The target is a C-type lysozyme inhibitor domain-containing protein from Rhodobacterales.

Target sequence: MRLKFSAACIVALACASGAMAETNVPVFGKWDCEIMHFSLDGSTYVVSGQKINVKSVEKIADDAWGAEMTDGYRFAMFDVTADSLIWHSPASGDTFECKRLND

Starting minibinder sequence: MIEEYFKGFDKKSIKKFAEALKEKGAILAKEVSENYSAEEVDFMIKEVFIFLWEVEKNGLEQYKPVIEKFLKRLEEIKKRKQ

Co-folded model of the target and the binder:
């Protein structure tokens, strides 16, 4: 069982988080990875002009997130900060360093 | 040698990696300790988190303990190289 977030932290969500839980997901936004750009939110992943529906985006480690598309495609994002991440495809082995694009 | 296990993360790849860890996990850890930089080990740690995530997605939790044991070995190796 993963205990990365306690029940006590969840109980304290009444203030700001009731409507917009996805807005606190640091991997959401637009990202410049040089060789490619992508955008990601709770419903849509856009890469190279292709829109792909999101099934889930979940934290898989302290600074790592996993995204799963409705067609079963999955990718990971590592070393996540407010302004940077490493995008990684387990399927291809590709790894790209990405910078957040302005809004 | 260890890189071959990071070429895919599907059910087949999970089973292959987990069985190798059962058989020769200490040998693989020694290879990592002797041949890879702290940055390379850090990336391997990330790859192992992907395996653990895929284990959950594919219902292969029987492999979780052996993979987690190897993760701990990698974390120790990284600390020694820093």
């Amino acid at each position: 069982m993963r205990l990365k977030f306690s029940a006590a932290c969840i109980v304290a969500l009444a203030c700001a988080s009731g409507a917009m839980a996805e807005t606190n997901v640091p991997v959401f936004g637009k990202w410049d990875c040089e060789i490619m750009h992508f955008s990601l939110d709770g419903s849509t992943y856009v890469v190279s002009g292709q829109k792909i529906n999101v099934k889930s985006v979940e934290k898989i480690a302290d600074d790592a997130w996993g995204a799963e598309m409705t067609d079963g495609y999955r990718f990971a994002m590592f070393d996540v900060t407010a302004d940077s991440l490493i995008w990684h495809s387990p399927a291809s082995g590709d790894t790209f360093e990405c910078k957040r694009l302005n809004d | 040698m260890i890189e071959e296990y990071f070429k895919g993360f599907d059910k087949k790849s999970i089973k292959k990696f987990a069985e190798a860890l059962k058989e020769k996990g200490a040998i693989l850890a020694k290879e990592v300790s002797e041949n890879y930089s702290a940055e390379e080990v850090d990336f391997m740690i990330k790859e192992v988190f992907i395996f653990l995530w895929e284990v959950e997605k594919n219902g292969l939790e029987q492999y979780k303990p052996v993979i987690e044991k190897f993760l701990k070995r990698l974390e120790e190796i990284k600390k020694r190289k820093q």

All structures and outcomes here are computed predictions, and no affinity has been measured.

Design 1 makes the change L52I in helix 3 of the binder, where the leucine has no steady contact with the target. With L52I, predicted binding holds steady. The isoleucine makes no lasting contact either, so exchanging these similar hydrophobic side chains probably leaves the interface as it was. The starting design remains the incumbent.

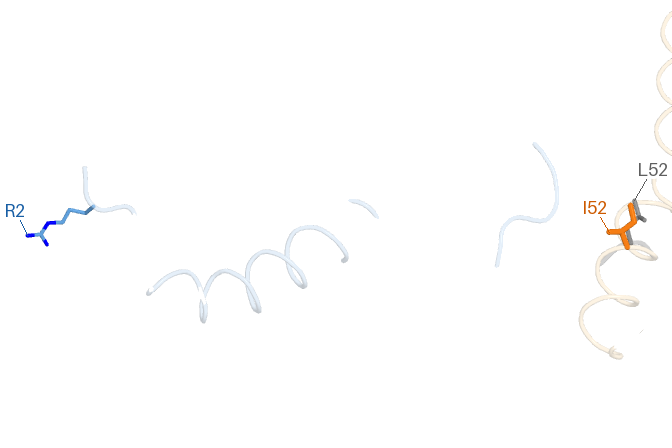
L52I and the target's R2, with the old side chain in gray, the new one in orange and target residues in blue. Only one of the repeated predictions is pictured each time, with dashes for its possible hydrogen bonds; some don't hold up in repeat predictions, and the text doesn't count them.

Design 2 makes I50V, also in helix 3. The isoleucine rests against the target's A76, F78, H88 and P90. If I50V is made, binding to the target is likely to be better. Valine keeps F78 and P90 while giving up A76 and H88, and the binder's F43 now reaches the target's T95. Being a carbon smaller but still hydrophobic, valine may let the helix settle more comfortably on this patch. Design 2 becomes the incumbent.

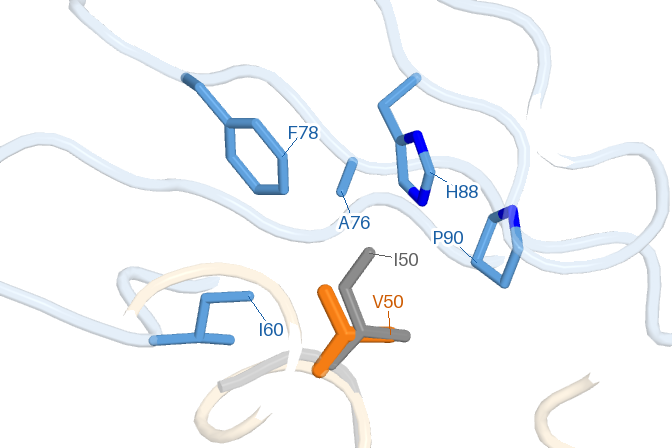
I50V with the target's I60, A76, F78, H88 and P90.

Design 3 makes E47M, replacing a helix 3 glutamate that hydrogen-bonds to the target's H88. With E47M, the binder is expected to bind about as tightly as the incumbent. Methionine lies against the target's F78 and H88, but the binder's F43 leaves the target's F78 and T95, and its W53 packs less against the target's E58. The new nonpolar contact may roughly offset these losses and the missing hydrogen bond. The change is not kept.

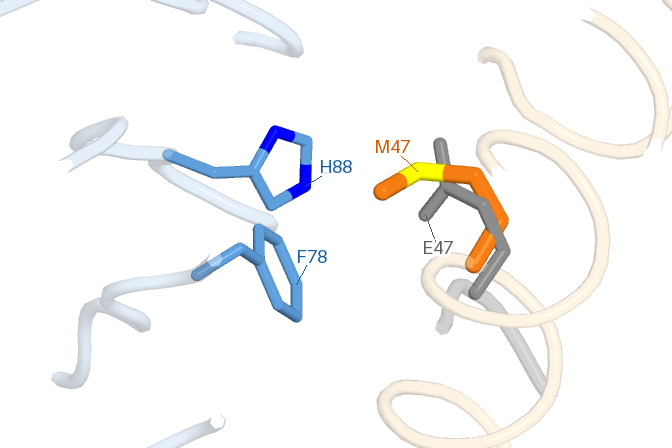
E47M with the target's F78 and H88.

Design 4 makes F49H in helix 3, where the phenylalanine touches the target's A61. If the binder undergoes F49H, its complex with the target is predicted to form far more readily. Histidine still touches A61, and the differences appear elsewhere. The binder's F9 and V50 both meet the target's H88, and the backbone of F9 hydrogen-bonds to that of the target's P90, while the binder's E47 loses its hydrogen bond to H88. A side chain smaller than phenylalanine may allow the binder to seat better. Design 4 becomes the incumbent.

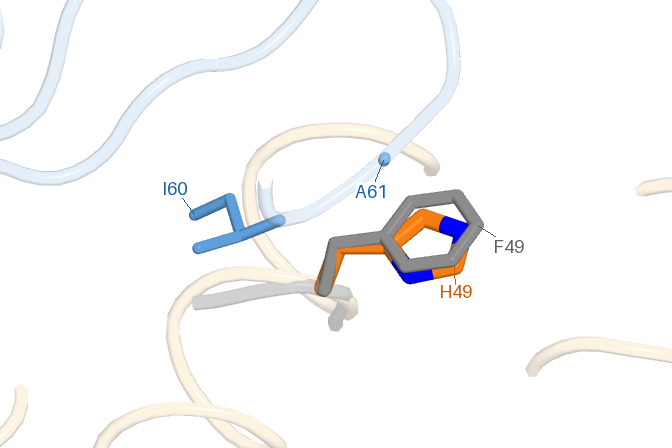
F49H with the target's I60 and A61.

Design 5 combines K7N, E47L and W53T. K7, in a binder loop, only grazes the target's A91, S92 and G93, and E47 lies against the target's F78. W53, in helix 3, hydrogen-bonds to the target's E58 and covers its I60, G66, A67 and R74. Put simply, these changes make the binder stick far less tightly in the prediction. No reliable pose emerges, so new contacts cannot be described. The likeliest cause is W53T, since threonine cannot cover the surface that an indole ring does, though this design does not separate the changes. None is kept.

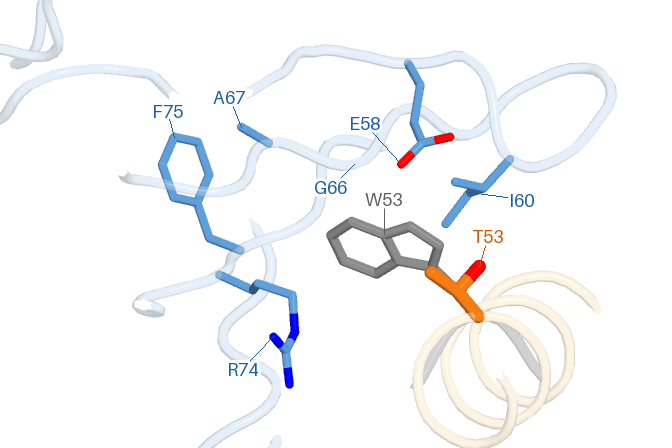
W53T, with the variant laid onto the earlier design's pose, beside the target's E58, I60, G66, A67, R74 and F75.

Design 6 combines F43Y, E47M and Q62E. In helix 3, F43 touches the target's F78 and T95, and E47 touches F78. Q62, in helix 4, has no regular contact with the target. In this variant, the binder's modelled hold on the target is weaker. Neither Y43 nor E62 engages the target, while M47 sits against F78 and H88, and the binder's W53 adds the target's F75. The binder's F9 and V50 leave H88, and the backbone bond to the target's P90 disappears. These losses may contribute, but no single change can be blamed. The incumbent stays.

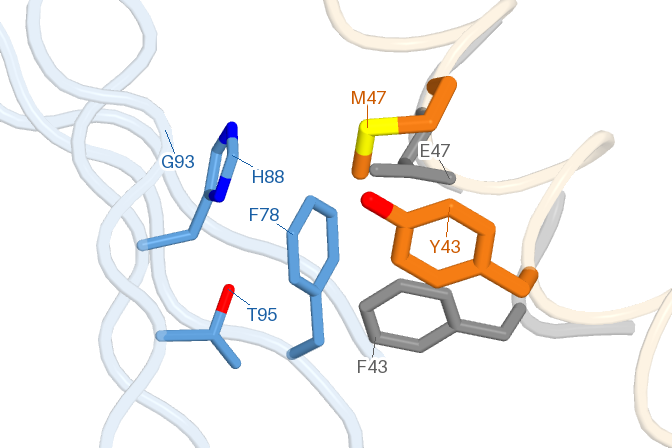
E47M and F43Y with the target's F78, H88, G93 and T95.

Design 7 makes K24R in helix 2, where the lysine has no steady contact with the target. With K24R, predicted binding weakens. Arginine keeps the positive charge and also stays clear of the target, so the contacts do not explain the result. The change is dropped.

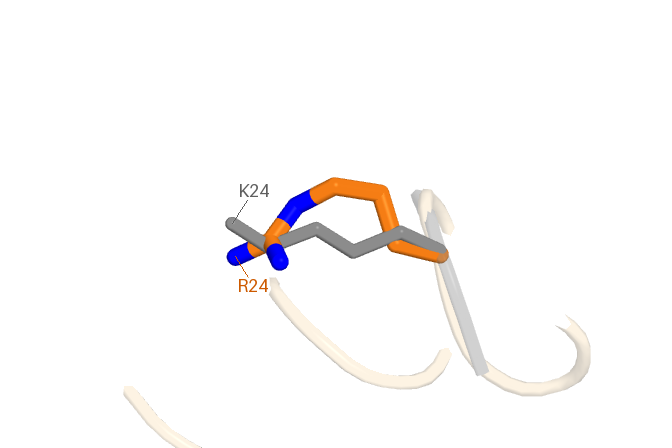
K24R, with the old binder laid onto the new pose and no target residue near enough to draw.

Design 8 makes K64I in helix 4, at a lysine that does not engage the target. If K64I is made, binding is likely to be much poorer. Isoleucine does not engage it either, yet the binder's F9 and V50 both lose the target's H88. Replacing a charged residue with a β-branched hydrophobic one might disturb the binder's own helices, but the contacts give no direct explanation for so large an effect. The incumbent stays.

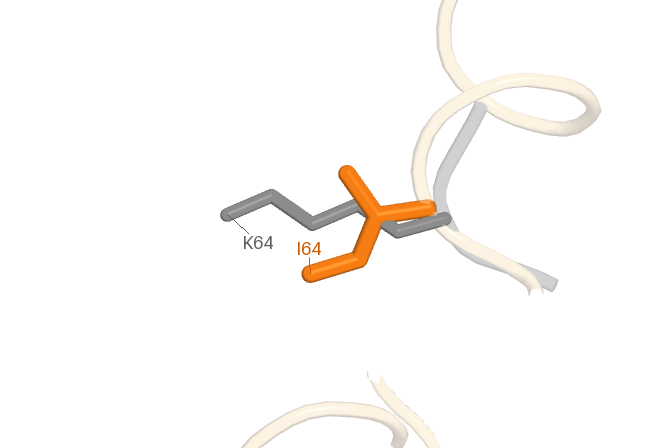
K64I, with no target residue near enough to draw.

Design 9 combines K7G, H49I and N58Q. The binder's K7 brushes the target's A91, S92 and G93, its H49 touches the target's A61, and its N58, in helix 3, just reaches the target's R74. With these changes, the binder is expected to bind much less tightly. The pose shifts, and G7 and Q58 make no lasting contact, although I49 spreads across the target's I60, A61 and F78. The binder's E47 regains its hydrogen bond to H88 and W53 reaches F75, but F9 loses H88 and the backbone bond to P90, and F43 loses F78. Glycine may loosen the loop leading to F9, though the changes cannot be judged separately. None is kept.

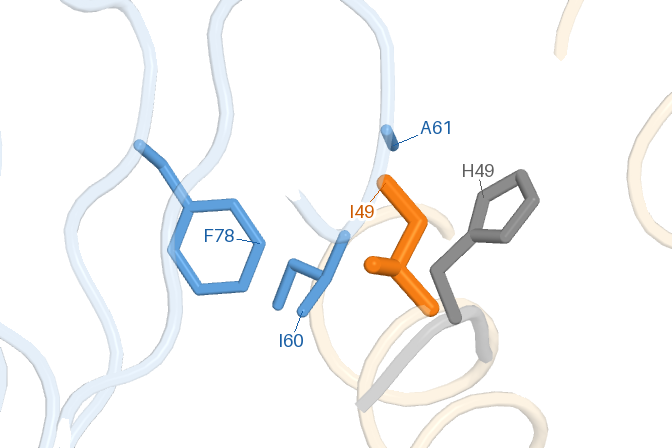
H49I with the target's I60, A61 and F78.

Design 10 combines F43W, E47M and H49I, all in helix 3. F43 rests on the target's F78 and T95, E47 on F78, and H49 on A61. If the binder undergoes these changes, its complex is predicted to form more readily. W43 has no steady target contact, M47 lies against H88, and I49 covers the target's I60 and A61. The binder's W53 gains F75, while its E56 comes near the like-charged E58 of the target.

Better nonpolar packing along the helix may explain the gain, but no change earns the credit alone, and both E47M and H49I also appear in designs that fare worse. The binder's F9 and V50 lose H88 here too, and the backbone bond to P90 goes, so those contacts seem dispensable. Design 10 becomes the incumbent, carrying all three changes.

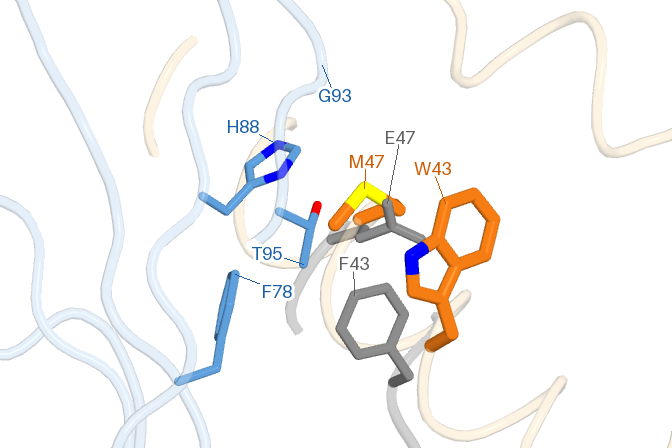
F43W and E47M with the target's F78, H88, G93 and T95.

Design 11 combines K46W, V50M and E54S in helix 3. K46 lies along the target's F78 and forms a salt bridge with its D79, V50 touches its F78 and P90, and E54 pairs with its R74. Put simply, the changes make this binder stick far less tightly in the model. It adopts a different pose, with W46 on the target's I60, G66, A67, R74 and F75, the site the binder's W53 occupies in the incumbent. M50 moves to I60 and A61, and S54 has no regular partner. Removing the salt bridges while adding a competing tryptophan plausibly undoes the helix's alignment. The incumbent stays.

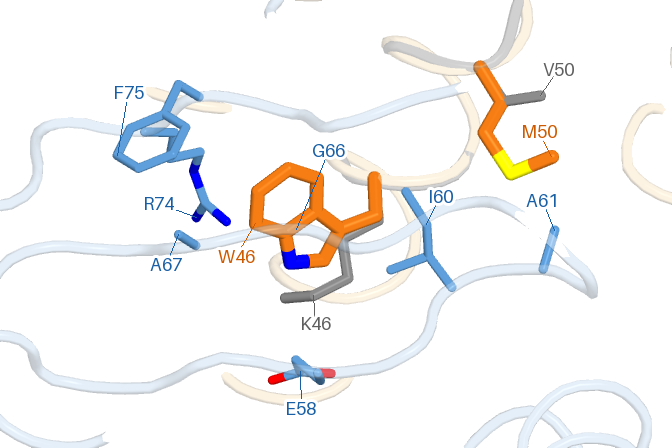
K46W and V50M, with the old binder laid onto the new pose, beside the target's E58, I60, A61, G66, A67, R74 and F75.

Design 12 makes W53H alone. The tryptophan hydrogen-bonds to the target's E58 and lies across its I60, G66, A67, R74 and F75. In the W53H variant, the binder's predicted hold on the target is far weaker. As with threonine at this position, the binder finds no dependable pose. Histidine is aromatic and can donate a hydrogen bond, so what it lacks is probably the broad nonpolar face of the indole, which can lie close to the backbone at a glycine such as G66. W53 is retained.

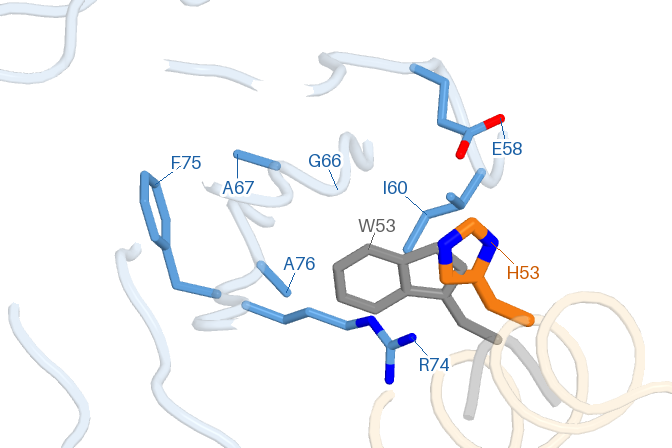
W53H with the target's E58, I60, G66, A67, R74, F75 and A76.

Design 13 combines F9L, K46N and E54H. The binder's loop residue F9 rests on the target's P90, K46 touches F78 and pairs with D79, and E54 pairs with R74. With these changes, predicted binding weakens sharply. L9 still touches P90, N46 touches F78 and H54 lies against R74, but both salt bridges are gone. As in design 11, losing these charge pairs is a plausible cause, though neither loss is tested alone. None of the changes is kept.

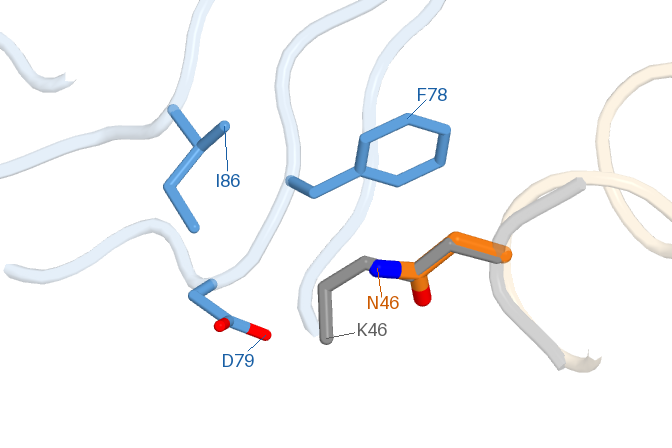
K46N with the target's F78, D79 and I86.

Design 14 makes K46R, at the lysine that spans the target's F78 and D79. If K46R is made, binding is likely to be poorer. Arginine keeps both the packing and the salt bridge, and the binder's I49 even gains F78, so the contacts do not account for the decline. The bulkier guanidinium group may fit less well, which would mean that positive charge alone is not enough here. K46 stays.

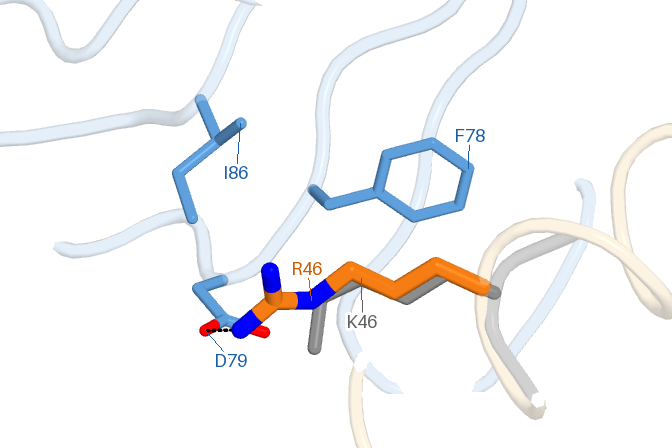
K46R with the target's F78, D79 and I86.

Design 15 makes S33A in helix 2, where the serine has no steady target contact. With S33A, the binder is expected to bind about as tightly as before. Alanine generally suits helices, but it also stays away from the target, probably leaving the interface unaffected. The change is not kept.

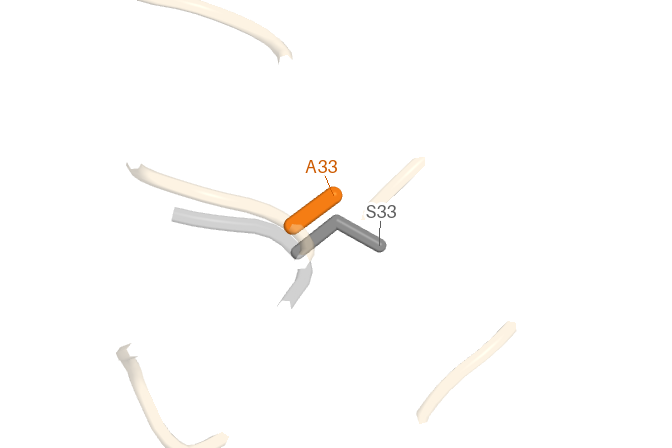
S33A, with no target residue near enough to draw.

Design 16 makes K12E in helix 2, at a lysine with no lasting target contact. If the binder undergoes K12E, its complex is predicted to form about as readily. Glutamate finds no partner either, so the reversed charge is probably too distant to matter. The incumbent stays.

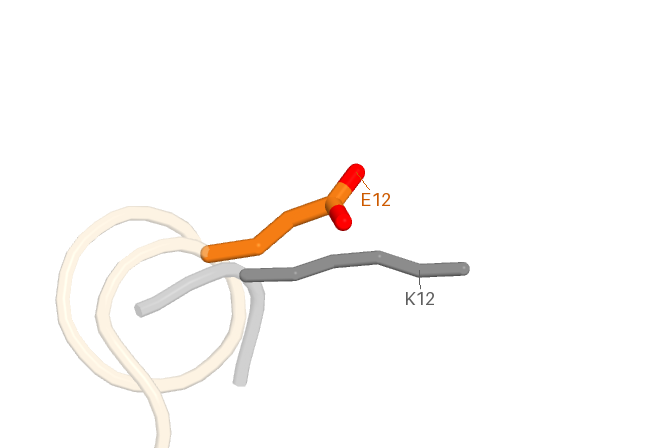
K12E, with no target residue near enough to draw.

The best overall is design 10, which differs from the start by F43W, E47M, F49I (by way of histidine) and I50V. It is predicted to bind far better than the starting design, with a confidently modelled interface.

Final sequence: MIEEYFKGFDKKSIKKFAEALKEKGAILAKEVSENYSAEEVDWMIKMVIVFLWEVEKNGLEQYKPVIEKFLKRLEEIKKRKQ

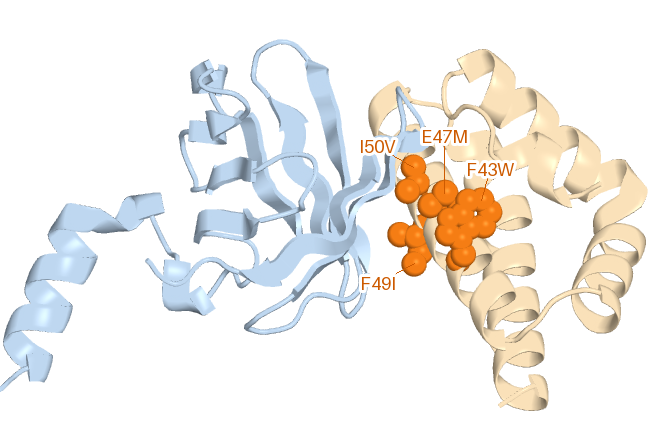
The whole final complex, with the target in pale blue, the binder in pale orange and side chains that differ from the start as orange spheres.

The predictions favor a binder that lays helix 3 across the target's strands, anchored by tryptophan at position 53. That ring covers the target's I60, G66, A67, R74 and F75 and hydrogen-bonds to its E58. Beside it, they favor modest side chains: valine at binder position 50 against the target's F78 and P90, and something smaller than phenylalanine at 49 by A61, either histidine or, in the final combination, isoleucine. The binder's M47 on H88 and F9 on P90 complete the packing, although M47 shows no benefit alone and W43 has no steady contact.

Around this core, the favored design matches the target's charges. The binder's K46 pairs with D79, its E54 with R74, and its K57, never varied, with E58 and E68. Its D42 and E56 sit near like charges on the target, D79 and E58, and whether relieving that would help is untested.

The predictions argue against shrinking W53, replacing K46 even with arginine, and removing the salt bridges at 46 and 54 together. Binder positions away from the interface also need care: L52I, S33A and K12E are tolerated, but K24R lowers predicted binding and K64I lowers it greatly.